# Side-chain swaps in an antibody Fv against heme-binding protein

Target, heme-binding protein: MTTTGKLLDMAKKMAEAAAAKAIAIDVPMVIVICDASGNMVLFNRMEDSLLASMDIATNKAYTAVALKMGTDQAADLAKESGQLFGIASCDKGRMVVFGGGFPIYEGDKIIGGIGVSGGSVAEDMSVAQAGLDVLK

Starting Fv, numbered sequentially along each chain: VH: QVQLVQSGAEVKKPGASVKVSCKAFGYTFTSGSIHWVRQAPGQGLEWVGWIRIAKGKTRYAQKFQGRVTMTRDTSISTAYMELSRLRSDDTAVYYCARRPSVFSSYLDSWGQGTMVTVSS VL: DIQMTQSPSSVSASVGDRVTIACQASQYIYGGLNWYQQRPGKAPQLLIYAASNLHSGVPSRFSGSGSGTDFTLTINSLQPEDFATYYCQQHDSRSTTFGGGTKLEIK

Predicted starting complex, target first:
Amino acid sequence: MTTTGKLLDMAKKMAEAAAAKAIAIDVPMVIVICDASGNMVLFNRMEDSLLASMDIATNKAYTAVALKMGTDQAADLAKESGQLFGIASCDKGRMVVFGGGFPIYEGDKIIGGIGVSGGSVAEDMSVAQAGLDVLK
Amino acid sequence: QVQLVQSGAEVKKPGASVKVSCKAFGYTFTSGSIHWVRQAPGQGLEWVGWIRIAKGKTRYAQKFQGRVTMTRDTSISTAYMELSRLRSDDTAVYYCARRPSVFSSYLDSWGQGTMVTVSS
Amino acid sequence: DIQMTQSPSSVSASVGDRVTIACQASQYIYGGLNWYQQRPGKAPQLLIYAASNLHSGVPSRFSGSGSGTDFTLTINSLQPEDFATYYCQQHDSRSTTFGGGTKLEIK
């Protein structure tokens, strides 16, 4: 990030696009964006979203940065048959191992994370991707 | 244990309406949604729409907009689909199916189906 | 809306054979693809959810794989009860789309 407020401006645009997708599919969502250190940059909660989704979306954004992968990819590693079974209890329980969280890339560099929660994993991921697509 | 029981077969004339019921057993009816899916003889599955039971919100496939109404009565755990201005190509088996929660992406319990025949 | 294309539309096979059924989406699917079995005269039944997870009570000879736009259902060592029609289905809370179906017939 090169200037003060650049990441927040980007996060606002991403969250607006994600929210528009959530409205289009009629699923109330919590949408969270964090920086490369895993610190919260923006938190958007839609009316009637699940209370649990506030924590889940926050931790999806965090997990994506912390593990440098989509939380759906982390799920594959965390399966009962996977090498990282039990990872969900690590980092004081902040590791979310189901889809809806993605790293935000600038080139090959991770500059933050986005996390979305409120529906099925597929719905959460599609909303998060709508946010990411702003950067294309 | 989860069971969806539908109303019996109907024979209708073109231009009429039909209302199919789907009574739910063995779960908290208000916790999910009911989808309606139809199947014409010898054909595949075609989604008609859904109703979220708690608040009654609906979404219909574009093909059925303006002709279908989905409702529910939570006091008797029953969902309804009404299709109006029937035509012969509405002849099909109509299924109700449960989406068990907002976290699910699947239909885990299906009714037995209701045959609706539209003939002049 | 997302279009689901199943192939083949029908397949003839013998008991003990291995069968693979394909489902192709017109857009990327984020793990919401399901598979249903429908025996003649019966309602569909859920087999596989989220591409690869077996529903409760489904025999291990059924498996699902794939991601993005390309998905497969595989039946290893076919049994007489497996002769049915199989449907893939994607979930979008605005709408739901089924594939056209694959009829599995005894040879």
């Amino acid at each position: 990030m090169t200037t003060t407020g650049k990441l927040l401006d980007m996060a606002k645009k991403m969250a607006e696009a994600a929210a528009a997708k959530a409205i289009a599919i009629d699923v109330p969502m919590v949408i969270v964006i964090c920086d490369a250190s895993g610190n919260m940059v923006l938190f958007n909660r839609m009316e009637d979203s699940l209370l649990a989704s506030m924590d889940i979306a926050t931790n999806k954004a965090y997990t994506a940065v912390a593990l440098k992968m989509g939380t759906d990819q982390a799920a594959d590693l965390a399966k009962e048959s996977g090498q990282l079974f039990g990872i969900a209890s690590c980092d004081k329980g902040r590791m979310v191992v189901f889809g809806g969280g993605f790293p935000i890339y600038e080139g090959d560099k991770i500059i933050g994370g986005i996390g979305v929660s409120g529906g099925s994993v597929a719905e959460d991921m599609s909303v998060a991707q709508a946010g990411l697509d702003v950067l294309k | 244990q989860v069971q969806l029981v539908q109303s019996g077969a109907e024979v209708k004339k073109p231009g009429a309406s039909v209302k199919v019921s789907c009574k739910a057993f063995g779960y908290t009816f208000t916790s999910g949604s009911i989808h309606w899916v139809r199947q014409a003889p010898g054909q595949g599955l075609e989604w008609v729409g859904w109703i979220r039971i708690a608040k009654g919100k609906t979404r219909y496939a574009q093909k059925f907009q303006g002709r279908v109404t989905m409702t529910r009565d939570t006091s008797i755990s029953t969902a309804y689909m009404e299709l109006s201005r029937l035509r012969s190509d509405d002849t099909a088996v109509y299924y109700c199916a449960r989406r068990p929660s907002v976290f699910s992406s699947y239909l885990d319990s299906w009714g037995q189906g209701t045959m609706v025949t539209v003939s002049s | 809306d997302i279009q689901m294309t199943q192939s083949p539309s029908s397949v003839s096979a013998s008991v003990g054979d291995r069968v693979t059924i394909a489902c192709q989406a017109s857009q990327y699917i984020y793990g919401g693809l399901n598979w249903y079995q429908q025996r003649p005269g019966k309602a569909p039944q859920l087999l596989i959810y989220a591409a690869s997870n077996l529903h409760s009570g489904v025999p291990s000879r059924f498996s699902g794989s794939g991601s993005g736009t390309d998905f497969t259902l595989t039946i290893n060592s076919l049994q007489p009860e497996d002769f049915a029609t199989y449907y893939c289905q994607q979930h979008d809370s605005r709408s739901t789309t089924f594939g056209g179906g694959t009829k599995l017939e005894i040879k």

All structures and outcomes here reflect how a predictive model sees the interface, and none is a laboratory measurement.

## Trial 1: VH K57→S and S104→G, VL Y30→H and D92→G

Together, these four swaps are strongly disfavored by the calculation. In the starting design, VH K57 in CDR-H2 forms a salt bridge with target D26, and VL Y30 in CDR-L1 lies along a target helix at A122, M125, S126 and Q129. VH S104 and VL D92 only graze the target. The variant cannot be placed reliably. Losing the charge or shrinking the ring could be responsible, but the effects cannot be separated.

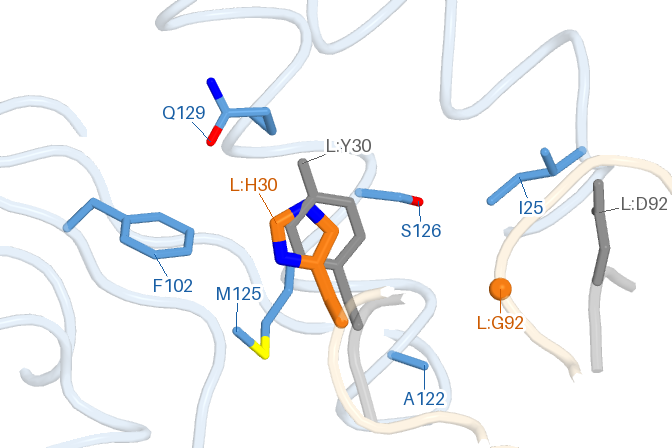
VL Y30→H and D92→G near target I25, A122, M125, S126 and Q129, with old side chains gray, new ones orange and target residues blue. These views use one predicted model apiece and draw its polar contacts as dashes; a bond that most other predictions lack is treated as absent in the text.

## Trial 2: VL G31→V

The calculation strongly disfavors this single swap relative to the start. VL G31 in CDR-L1 only brushes target A122, yet with valine there is no dependable model of the complex. The contacts do not explain this. Glycine may permit a loop shape that a β-branched residue resists.

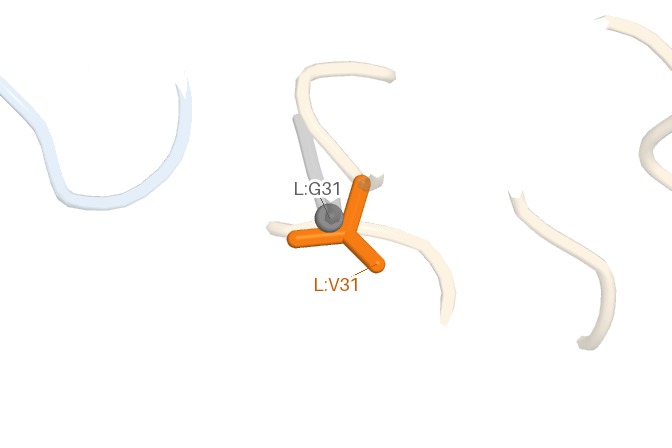
VL G31→V, with no target residue near enough to be drawn.

## Trial 3: VH V102→T and F103→H, VL D92→F and S93→F

This set is heavily disfavored against the start. In CDR-H3, VH V102 makes a backbone-to-backbone hydrogen bond with target S120, and VH F103 rests against target L50. In CDR-L3, VL S93 hydrogen-bonds to target E123 and the backbone of I25. The variant's placement is uncertain, perhaps because it puts polar groups beside a leucine and bulky rings where a small polar residue fitted.

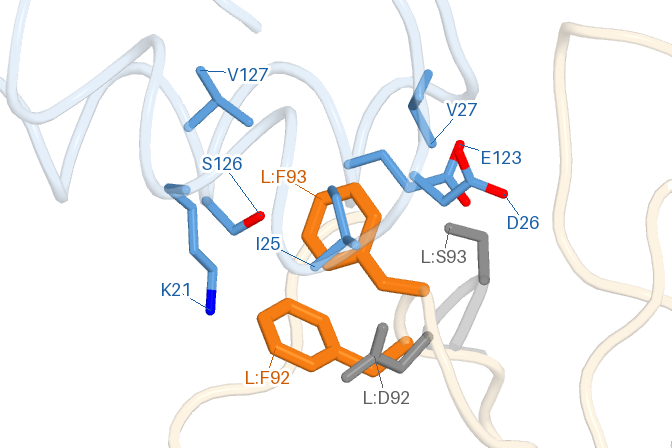
VL S93→F and D92→F, overlaid on the starting pose, near target K21, I25, D26, V27 and E123.

## Trial 4: VH R59→Y

The swap is neither favored nor disfavored, so the start remains the best design so far. VH R59 in CDR-H2 leans on target D26 and forms a salt bridge with it, whereas tyrosine makes no lasting contact. Meanwhile, VL R94 settles against target D26 and is no longer close to the like charge of target K21. These changes may offset the lost bridge.

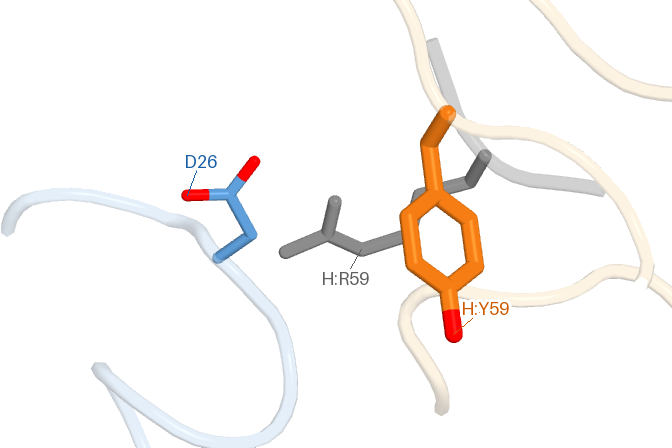
VH R59→Y beside target D26.

## Trial 5: VH V102→K, VL Y30→L

The pair is disfavored by a wide margin. VH V102 bonds to target S120 through its backbone, which lysine could in principle also do, though with a long charged side chain to accommodate. Leucine at VL 30 remains hydrophobic but lacks the flat ring that covers the target helix. No trustworthy arrangement emerges, and either swap could be the cause.

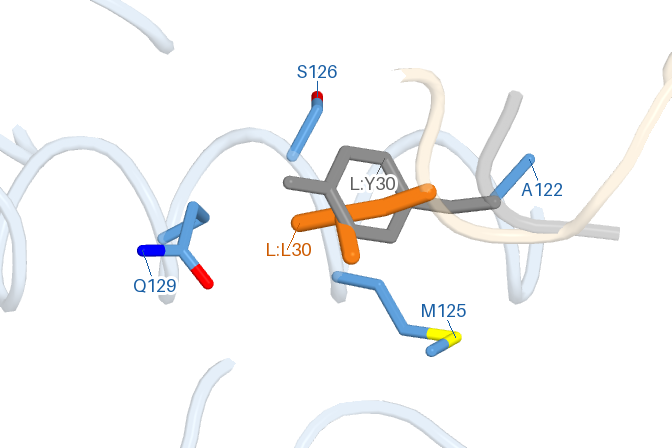
VL Y30→L with target A122, M125, S126 and Q129.

## Trial 6: VL Y30→V and S93→N

Compared with the start, these swaps are strongly disfavored. Valine is probably too short to span the target helix from A122 to Q129 as tyrosine does. Asparagine is polar like serine, but its longer amide may not reproduce the hydrogen bonds to target I25 and E123. The modelled complex is too uncertain to check either idea.

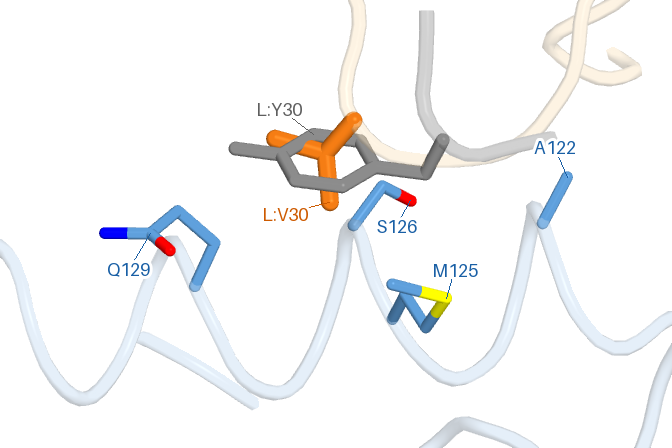
VL Y30→V alongside target A122, M125, S126 and Q129.

## Trial 7: VH S104→G, VL G32→R

The calculation heavily disfavors this combination. VH S104 in CDR-H3 lightly touches target S120, as VL G32 in CDR-L1 does target A122, so there is little direct contact to lose. Even so, the variant finds no clear position on the target. Arginine may crowd the helix, or the new glycine may loosen CDR-H3.

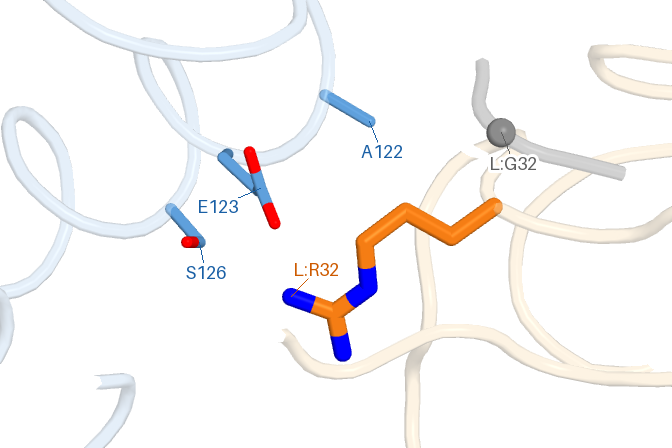
VL G32→R near target A122, E123 and S126.

## Trial 8: VL Y30→F and G32→S

These swaps are disfavored, though less severely, and the start is still the best design so far. VL F30 keeps the ring against target M125, S126 and Q129 but loses A122, which VL S32 only skims, as glycine did. VL H91 loses its hydrogen bond to target E123, while VL R94 gains one to the backbone of target A24 and leaves target K21. The losses seem to outweigh the gains, although keeping a ring may help preserve the overall fit.

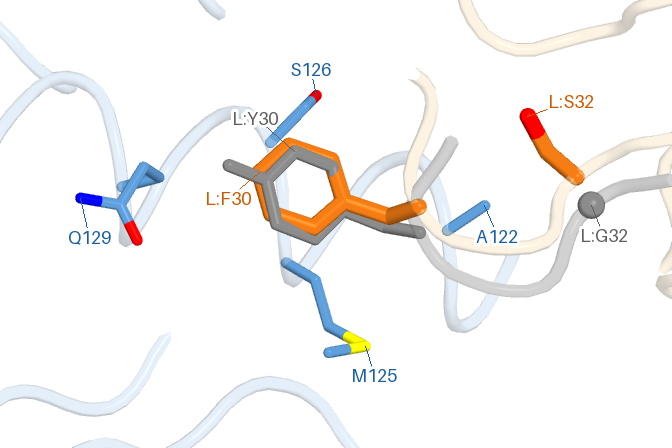
VL Y30→F and G32→S with target A122, M125, S126 and Q129.

## Trial 9: VL D92→V

This swap is favored by the calculation and gives a new best design so far. VL D92 in CDR-L3 makes only glancing contact with target I25 and E123, whereas valine nestles against target A122. The likely benefit is a nonpolar contact in place of an acid near another acid.

The effects spread. VH W50 now meets target D26, VH V102 meets target L50, and VL R94 trades its closeness to target K21 for a hydrogen bond to the backbone of target A24. The design improves despite losing the salt bridge from VH R52 to target D26 and the hydrogen bond from VL H91 to target E123.

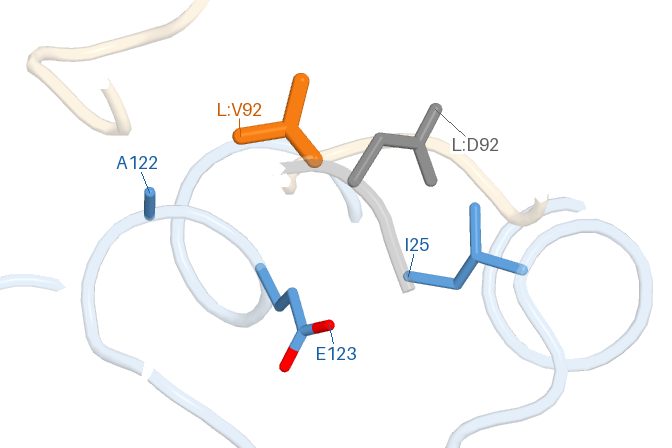
VL D92→V among target I25, A122 and E123.

## Trial 10: VH K55→R and F103→I, VL Y30→R and S93→T

Added to the design carrying VL V92, this group is strongly disfavored. Beforehand, VH K55 in CDR-H2 forms a salt bridge with target D48, VH F103 covers target L50, and VL S93 by now only grazes target I25. The new contacts cannot be read with confidence. Putting a charged, flexible arginine in place of the VL Y30 ring is the sharpest chemical change, making it a suspect but not a proven cause.

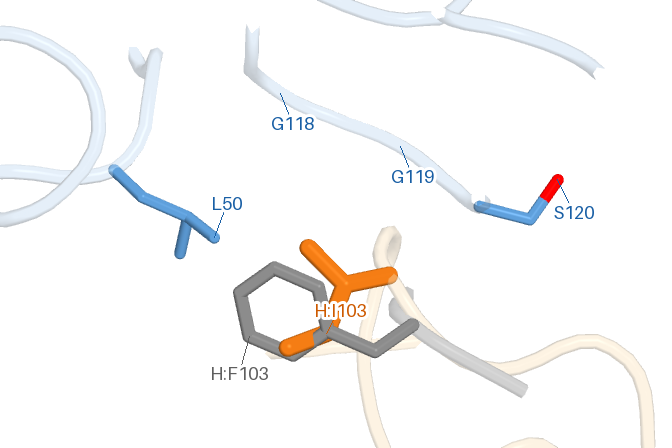
VH F103→I near target L50, G118, G119 and S120.

## Trial 11: VH S105→D, VL S93→D

The calculation favors this pair, and both swaps join VL V92 in the best design so far. In CDR-H3, VH D105 sits against target S120, which serine hardly reached. VL D93 stays peripheral, brushing target I25 and now K21, whose positive charge may suit an acid.

VH R59 gains a hydrogen bond to the backbone of target A24. VL R94 gives up its own bond there, along with its contact with target I25 and a salt bridge to target D26. The closer fit at S120 may help, but neither swap is tested alone.

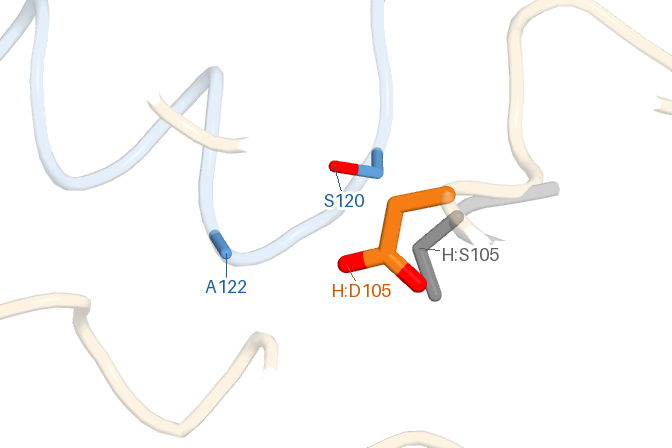
VH S105→D beside target S120 and A122.

## Trial 12: VH I53→P, V102→P, F103→L and Y106→E

As a group, these swaps are favored, and all four are carried into the best design so far. VH P102 lies against target L50 and keeps the backbone hydrogen bond with target S120. VH L103 retains the contact with target L50 and also reaches G119. Proline may steady CDR-H3 in a suitable shape, and leucine may fit the target's glycine-containing loop more closely than a rigid ring does. VH positions 53 and 106 have no persistent target contact before or after, so the contacts leave their contribution unexplained.

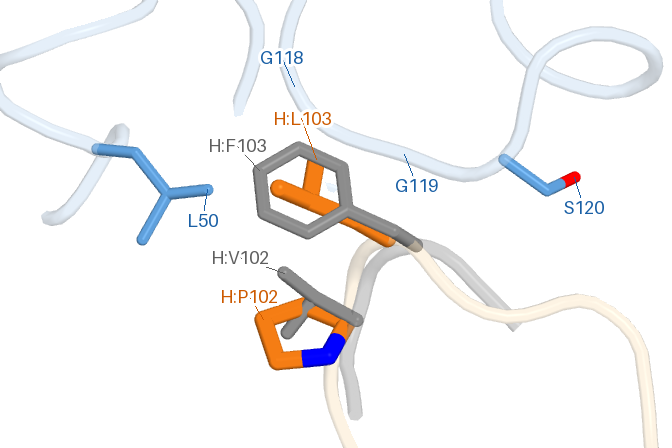
VH V102→P and F103→L with target L50, G118, G119 and S120.

## Trial 13: VH P102→Q, L103→H and D105→T, VL Y30→V

Against the design from trial 12, the calculation strongly disfavors these swaps. Polar side chains replace the nonpolar pair on target L50, threonine replaces the aspartate at target S120, and valine removes the ring from the target helix. With so much changed and no reliable geometry for the variant, a loss of hydrophobic contact is only a plausible explanation.

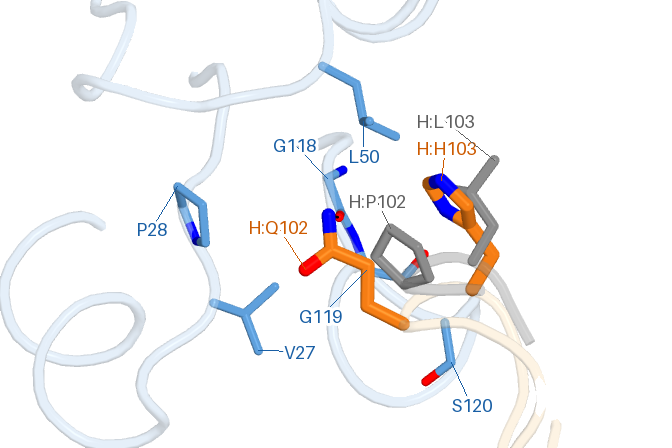
VH L103→H and P102→Q near target V27, P28, L50 and G118 to S120.

## Trial 14: VH R99→K, VL Y30→L

This pair is heavily disfavored. VH R99 in CDR-H3 forms a salt bridge with target E123. Lysine keeps the charge but lacks arginine's reach and broad hydrogen-bonding group, while leucine again removes the aromatic face at VL 30. The Fv's position becomes uncertain, possibly because both swaps disturb contacts with the same target helix.

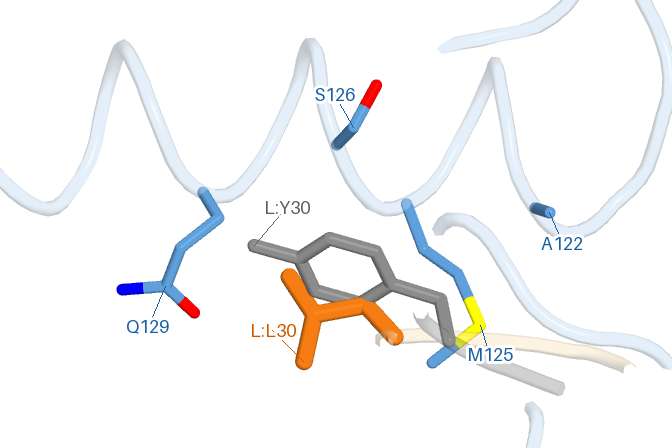
VL Y30→L beside target A122, M125, S126 and Q129.

## Trial 15: VL G31→D

The swap is disfavored by the calculation and is not kept. In the best design so far, VL G31 has no regular contact with the target. Aspartate just reaches target V121 and A122, while neighboring VL Y30 loses its contact with target Q129. As with valine in trial 2, adding a side chain here may distort the loop that positions the tyrosine.

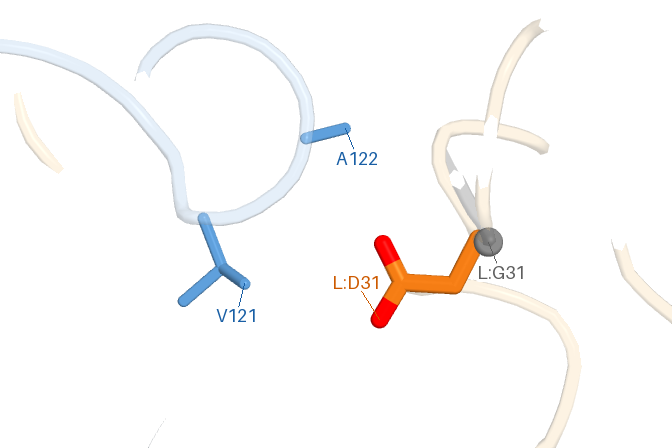
VL G31→D near target V121 and A122.

## The design with VH I53→P, V102→P, F103→L, S105→D and Y106→E, and VL D92→V and S93→D

The best design overall comes from trial 12 and includes the swaps of trials 9 and 11. The calculation strongly favors it over the start, and its interface is predicted with confidence.

Final Fv: VH: QVQLVQSGAEVKKPGASVKVSCKAFGYTFTSGSIHWVRQAPGQGLEWVGWIRPAKGKTRYAQKFQGRVTMTRDTSISTAYMELSRLRSDDTAVYYCARRPSPLSDELDSWGQGTMVTVSS VL: DIQMTQSPSSVSASVGDRVTIACQASQYIYGGLNWYQQRPGKAPQLLIYAASNLHSGVPSRFSGSGSGTDFTLTINSLQPEDFATYYCQQHVDRSTTFGGGTKLEIK

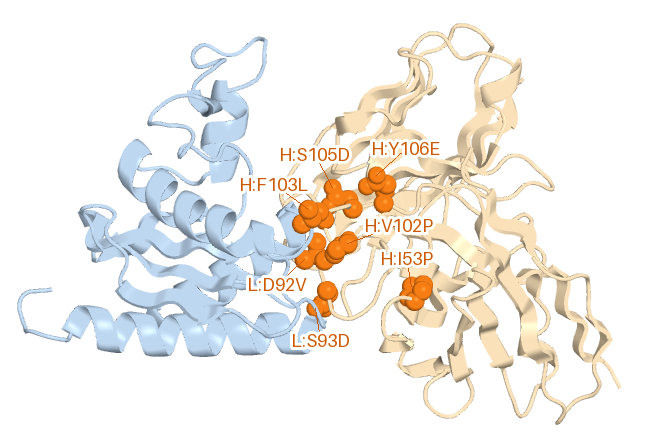
The whole final complex, with the target pale blue, the Fv pale orange and side chains that differ from the start as orange spheres.

## What this target wants from a binder

Along the target helix from A122 to Q129, the predictions favor tyrosine at VL 30, a small hydrophobic residue such as valine at VL 92, and arginine at VH 99 to pair with target E123. Only the valine is shown to help as a single swap. Every variant lacking VL Y30 is disfavored, though each also carries other changes.

Around target L50, G119 and S120, they favor nonpolar VH P102 and L103, with the backbone hydrogen bond to S120 preserved. VH D105 and a hydrogen bond from VL H91 complete this patch.

The target's acidic loops are met by a basic CDR-H2. VH K57 and R59 pair with target D26, VH W50 rests against it, VH R52 bonds to its backbone, and VH K55 pairs with target D48. Not every charge appears essential, since VH R59 can become tyrosine in the starting design at no clear cost.

The predictions argue against valine or aspartate in place of VL G31. More tentatively, because the evidence comes from combined swaps, they also argue against enlarging VL G32, placing bulky rings at VL 92 and 93, or putting polar side chains at VH 102 and 103.